Interviewer: The target is a putative PIN family toxin from an Anaerolineae toxin-antitoxin system, possibly one domain of it: MLKAVFDTNIFLRALINPRSRCGRLLDELATDYELVLSPPIIYEILEVLHRPKLRAKFLQITQLQIAQIITLFEQAKVVEPPELPSASRDPKDDKFLACAVHASADYLVSEDKDLLVLNPYQGIQICQPAEFINRLEAWRRENRV

The starting design is a 63-residue minibinder: QKRFNKAFFKALKILLIIVIEYEDEEIDKLIKEFKDFITGGKSKDFEKFAKKLMKYKKKAKEQ

Where do they meet?

Designer: On a mostly helical target surface, with hydrophobic I42, L46, L49, I66, I70 and F73 alongside polar H50, R55, Q63 and E80. The binder covers it with its opening loop, first two helices and their connecting loop. Structures and outcomes here are computed rather than measured, reflecting how a model judges each variant's interface.

Interviewer: The best design so far is our reference. Does Y22->R/I27->G/F34->M raise, lower or preserve binding?

Designer: It lowers predicted binding sharply. In the reference, loop residue Y22 hydrogen-bonds through its backbone to target R55, while I27 and F34 in helix 2 rest on target H50 and L46. The variant cannot be placed reliably. Glycine may destabilize the helix, but no replacement is isolated.

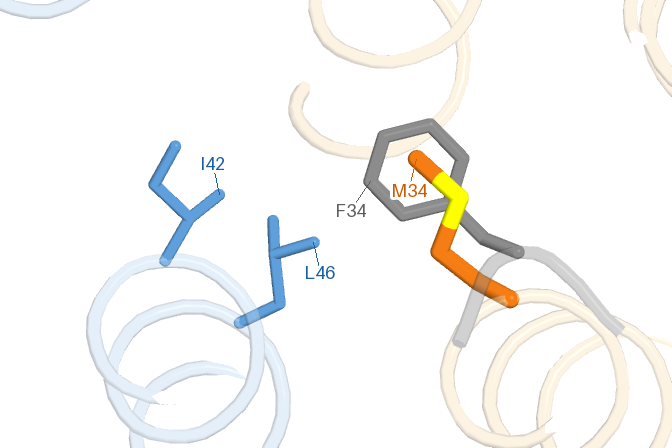
F34->M near target I42 and L46, with the old side chain gray, the new one orange and target residues blue. Each close-up shows one of several predicted models, with close polar atoms joined by dashes; the description keeps to bonds found in a majority of the models.

Interviewer: After F4->A, does the binder attach better?

Designer: No, it is predicted to attach far less well. F4, in the opening loop, lies against target P39, V78 and E80. Alanine keeps no lasting contact, and binder R3 loses its salt bridge to target E80. The ring probably anchors this loop.

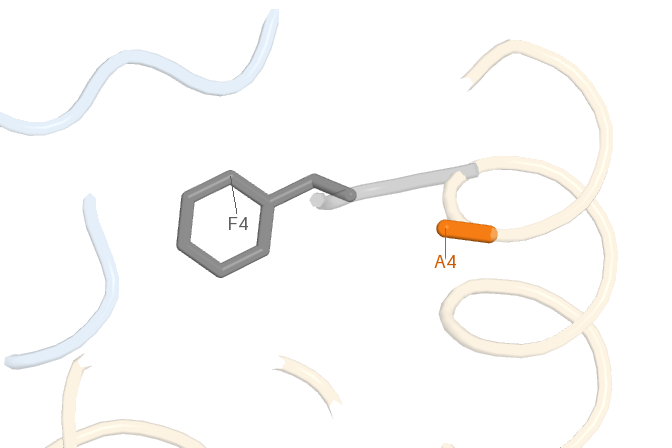
F4->A, with the old binder laid onto the new pose.

Interviewer: Would R3->I/F9->Y/E23->P be a step backward?

Designer: Yes, modelled binding worsens greatly. Loop residues 3 and 23 lose their salt bridges to target E80 and R55. In helix 1, position 9 leaves target F73 and E74 for V78 and a hydrogen bond to the A76 backbone. Lost charge pairing may contribute.

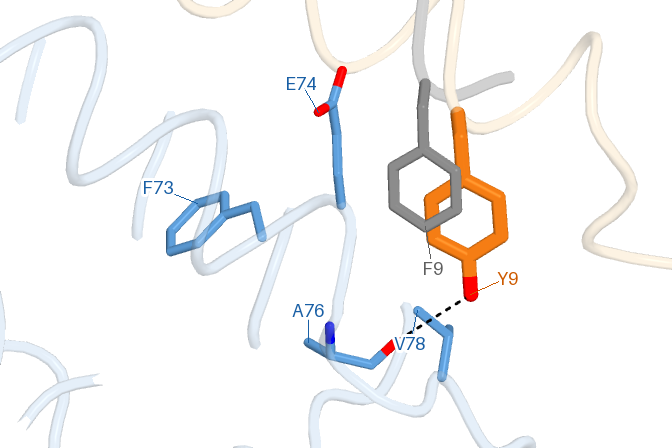
F9->Y with target F73, E74, A76 and V78.

Interviewer: Is F8->V/V19->F/I20->Y tolerated without loss of affinity?

Designer: No, much predicted affinity is lost, and no dependable arrangement emerges. In the reference's first helix, F8 only grazes target I42, but V19 fits against target L46, L49 and H50, and I20 against L49, I61 and I66. Two aromatic rings may overcrowd that patch.

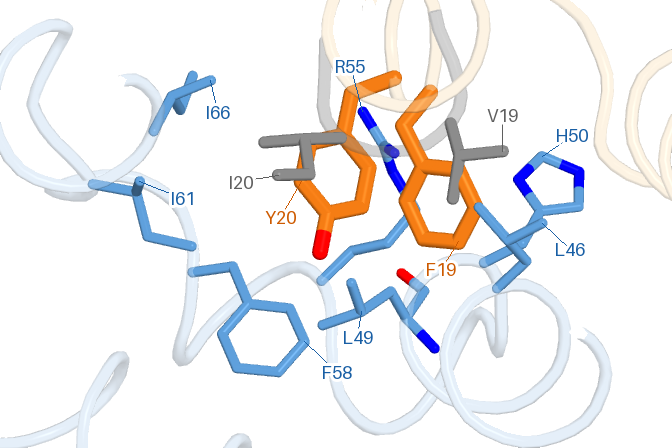
I20->Y and V19->F laid onto the earlier pose, with target L46, L49, H50, I61 and I66.

Interviewer: What does I17->A/V19->I/D24->R do to binding?

Designer: It lowers it greatly in the prediction. Position 17 stays marginal, I19 keeps valine's contacts, and loop residue R24 adds packing against target H50 and P52. Elsewhere, binder F9 leaves target F73 and E74, and binder I20 leaves target L49. The local contacts don't explain so large a drop.

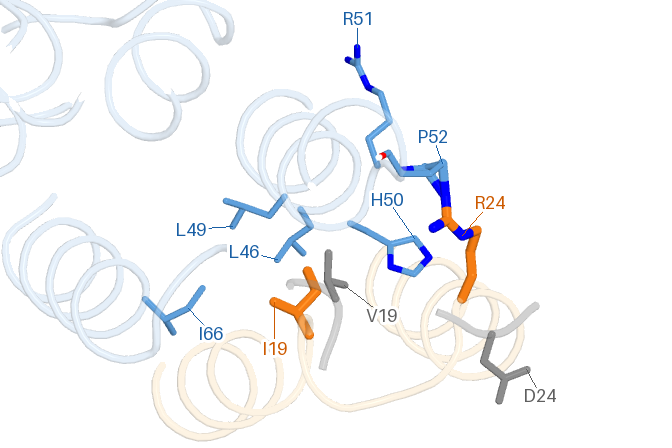
V19->I and D24->R with target L46, L49, H50 and P52.

Interviewer: Does the binder attach better after E23->N?

Designer: No, about as before, by the model. Asparagine gives up the salt bridge to target R55 and only brushes it, while helix 1 gains some packing. This charge pair appears dispensable.

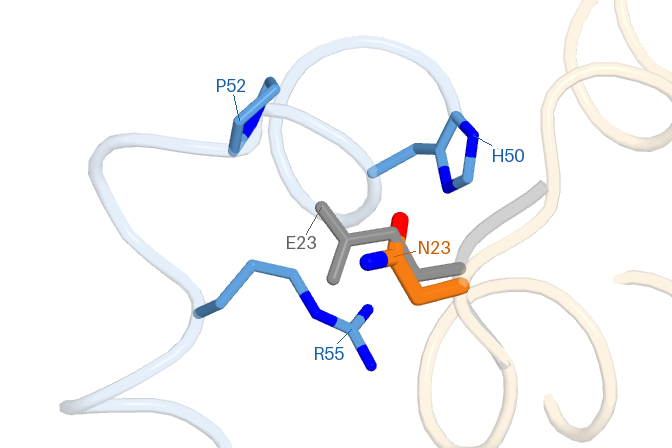
E23->N with target H50, P52 and R55.

Interviewer: Would K2->I set the binder back?

Designer: No, it is a predicted step forward and becomes the reference. Neither side chain at this loop position holds onto the target. Binder F8, L12 and K13 gain contacts with target I42, I70 and A67, while binder L12 and I20 leave target F73 and L49. Any benefit seems indirect.

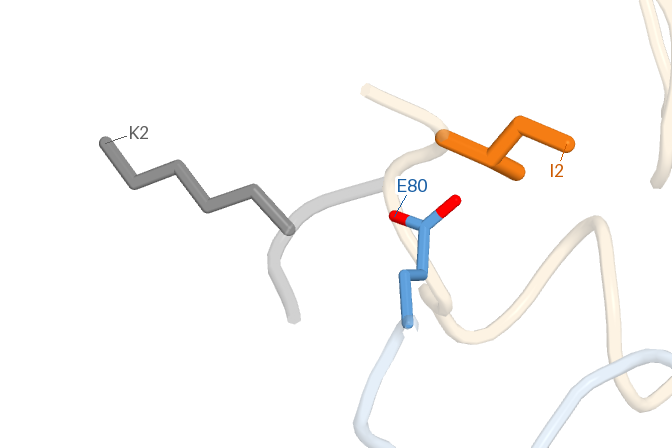
K2->I near target E80, with the old binder laid onto the new pose.

Interviewer: Is I38->M/K57->I/A60->K tolerated?

Designer: Yes, with predicted affinity about unchanged, so the reference stays. In helix 2, methionine extends position 38's reach from target P39 to I42 and Y43, without evident benefit. Positions 57 and 60, in helix 3, have little or no target contact either way.

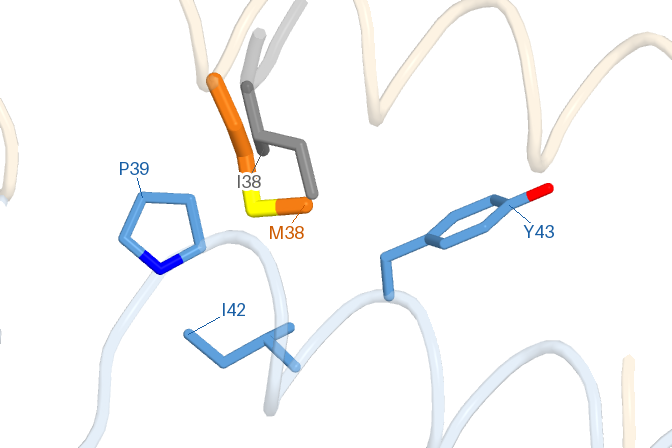
I38->M with target P39, I42 and Y43.

Interviewer: Does I17->E/E21->R/I31->L raise, lower or preserve binding?

Designer: It raises predicted binding, and all three replacements enter the reference. E17 keeps isoleucine's packing against target Q63 and I66 and adds a hydrogen bond to Q63. Position 21 trades its bond to target Q63 for one to the target's I61 backbone, and its own backbone bonds to target R55. L31 retains target L46 and H50 but leaves Y43. The richer polar network plausibly helps, though no single replacement can be credited.

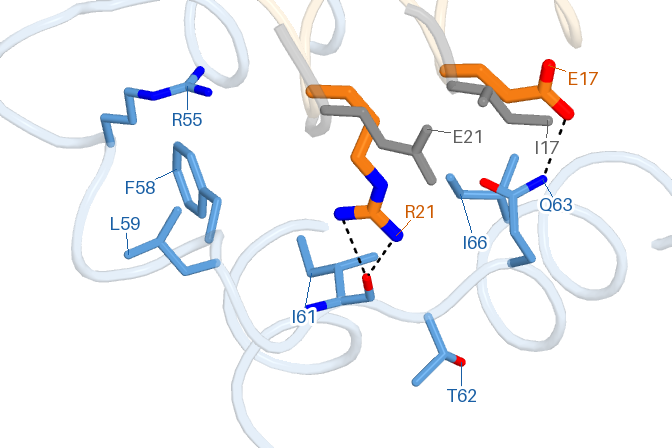
E21->R and I17->E with target R55, I61, Q63 and I66.

Interviewer: After F4->Y/I27->V/I38->M, does it attach better?

Designer: No, computed binding is about the same, and the reference stands. Y4 leaves target P39 but keeps V78 and E80, hydrogen-bonding to the latter. V27 still meets target H50, and M38 swaps target Y43 for I42. Unlike alanine, tyrosine keeps a ring at position 4, which may suffice.

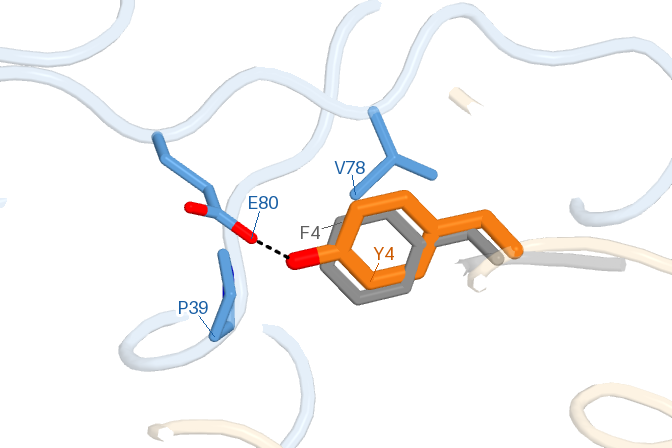
F4->Y with target P39, V78 and E80.

Interviewer: Would K6->R be a step backward?

Designer: No, the prediction is more like standing still. Neither residue at this helix 1 position engages the target steadily. Binder F4 slips off target P39 and E80, and binder F8 off target I42, at no apparent cost.

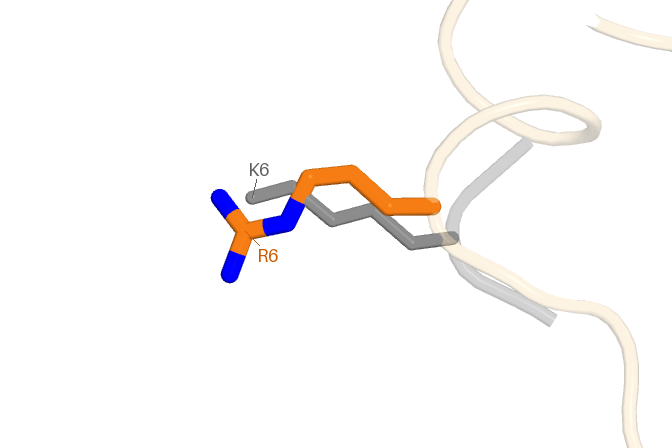
K6->R, with no target residue close enough to draw.

Interviewer: Is R3->F/I27->L/F34->V tolerated without loss of affinity?

Designer: No, predicted affinity falls. Position 3 loses its salt bridge to target E80, and position 34 withdraws from target I42 and L46 to Y43. L27 still meets target H50. Either the missing charge or valine's shorter reach could be responsible.

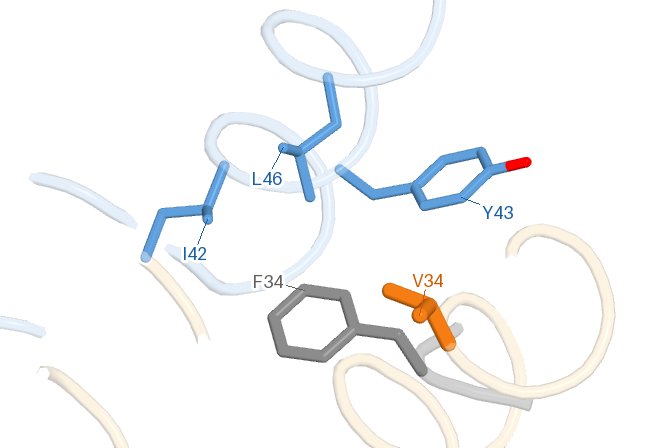
F34->V with target I42, Y43 and L46.

Interviewer: Which way, if any, does Q1->K/L12->K/K35->R move binding?

Designer: Down, in the model. L12, in helix 1, sits among target I42, L46, I70 and F73. Lysine leaves L46 and I70, reaching target V78 and bonding to the F73 backbone. K1 grazes target E80, which loses its salt bridge with binder R3, while R35 keeps target Y43. A charge probably suits position 12's oily surroundings poorly.

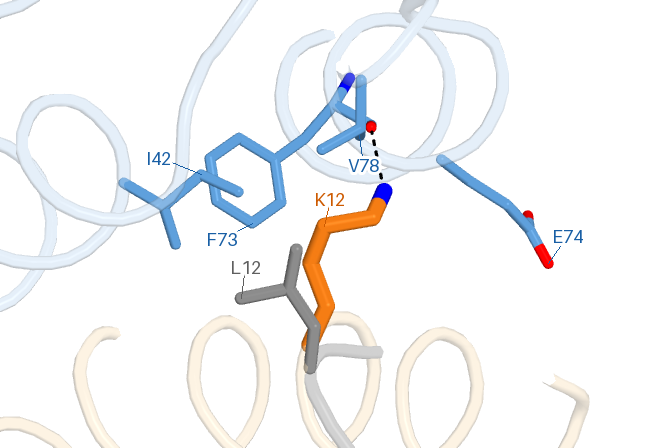
L12->K with target I42, F73, E74 and V78, the old binder laid onto the new pose.

Interviewer: Does K13->L/I20->F/L31->Y make it attach better?

Designer: No, it is expected to attach far less well. L13 adds target I66, and Y31 bonds to the target's L46 backbone. F20 adds target F58 but loses its backbone bond to target R55, and binder F8 and L12 both leave target I42. The larger rings may lever the binder out of position.

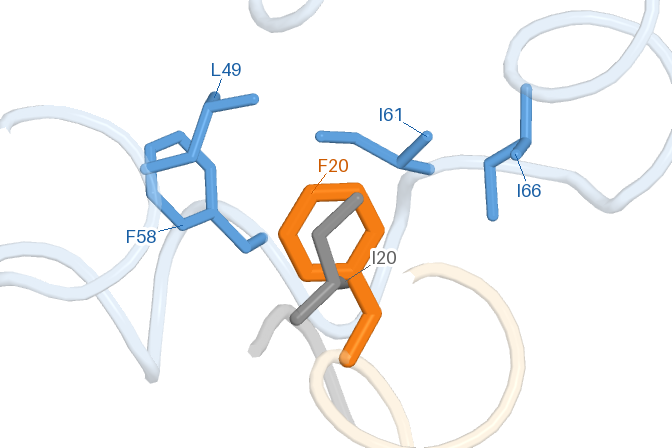
I20->F with target L49, F58, I61 and I66.

Interviewer: Would L16->H/I20->A/K35->R be a setback?

Designer: Yes, predicted binding worsens severely, and the binder's placement becomes uncertain. In the reference, L16 covers target L46, I66 and I70, I20 covers target L49, I61 and I66, and K35 meets target Y43. Polar histidine and small alanine probably weaken the hydrophobic centre.

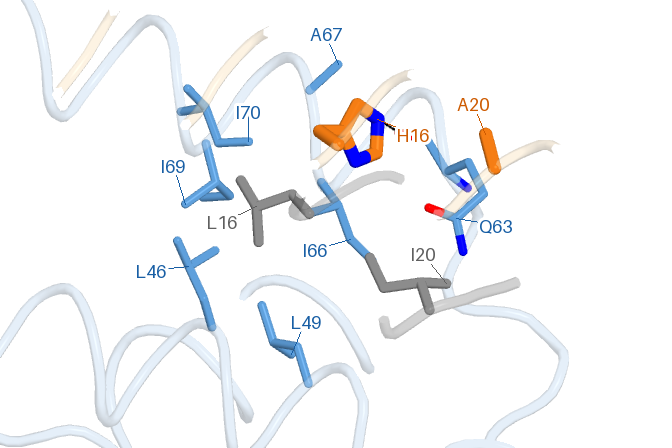
L16->H and I20->A with target L46, L49, I66 and I70.

Interviewer: Is R21->W/Y22->E/I38->S tolerated?

Designer: No, modelled affinity drops. W21 keeps arginine's hydrogen bonds and adds packing against target T62, Q63 and I66, while position 22 gains a backbone bond to target R55. But S38 loses isoleucine's packing against target P39 and Y43, and binder V19 loses its backbone bond to target H50. Those losses may outweigh the gains.

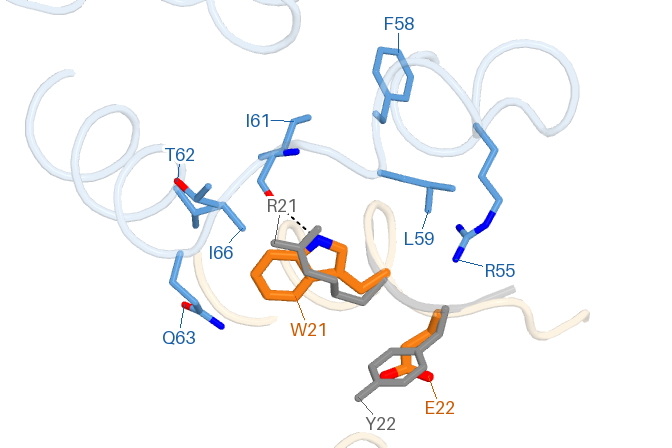
R21->W and Y22->E with target R55, I61, T62, Q63 and I66.

Interviewer: Which design is best overall?

Designer: The one carrying K2->I/I17->E/E21->R/I31->L, with a confidently modelled interface and far better predicted binding than the start: QIRFNKAFFKALKILLEIVIRYEDEEIDKLLKEFKDFITGGKSKDFEKFAKKLMKYKKKAKEQ

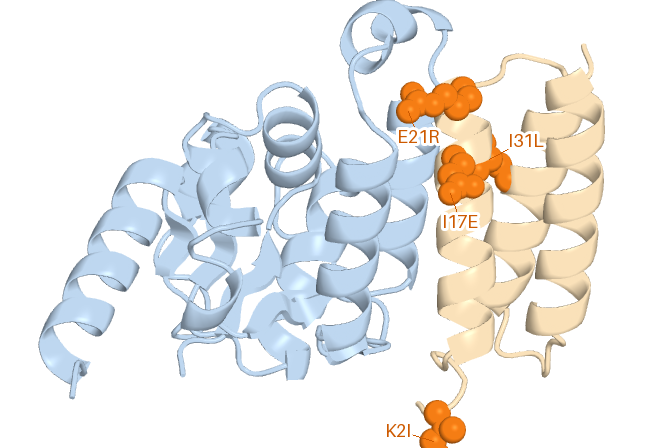
The final complex, target pale blue and binder pale orange, with side chains that differ from the start as orange spheres.

Interviewer: What does this target want from a binder?

Designer: The predictions favor aliphatic side chains at binder positions 12, 16, 19 and 20, along the target surface formed by I42, L46, L49, H50, I66 and I70, backed by hydrophobic binder residues L31, F34 and I38. At one edge, they favor an aromatic ring at position 4, with R3 pairing with target E80. At the other, they favor E17 and R21, hydrogen-bonding to target Q63, I61 and R55. Isoleucine is preferred to lysine at position 2, for unclear reasons, while positions 6 and 23 look permissive.

They argue against alanine at position 4 and, from combined replacements only, against rings at 19 or 20, polar residues at 12 or 16, and small side chains at 20, 34 or 38. Extra contacts alone do not guarantee better predicted binding.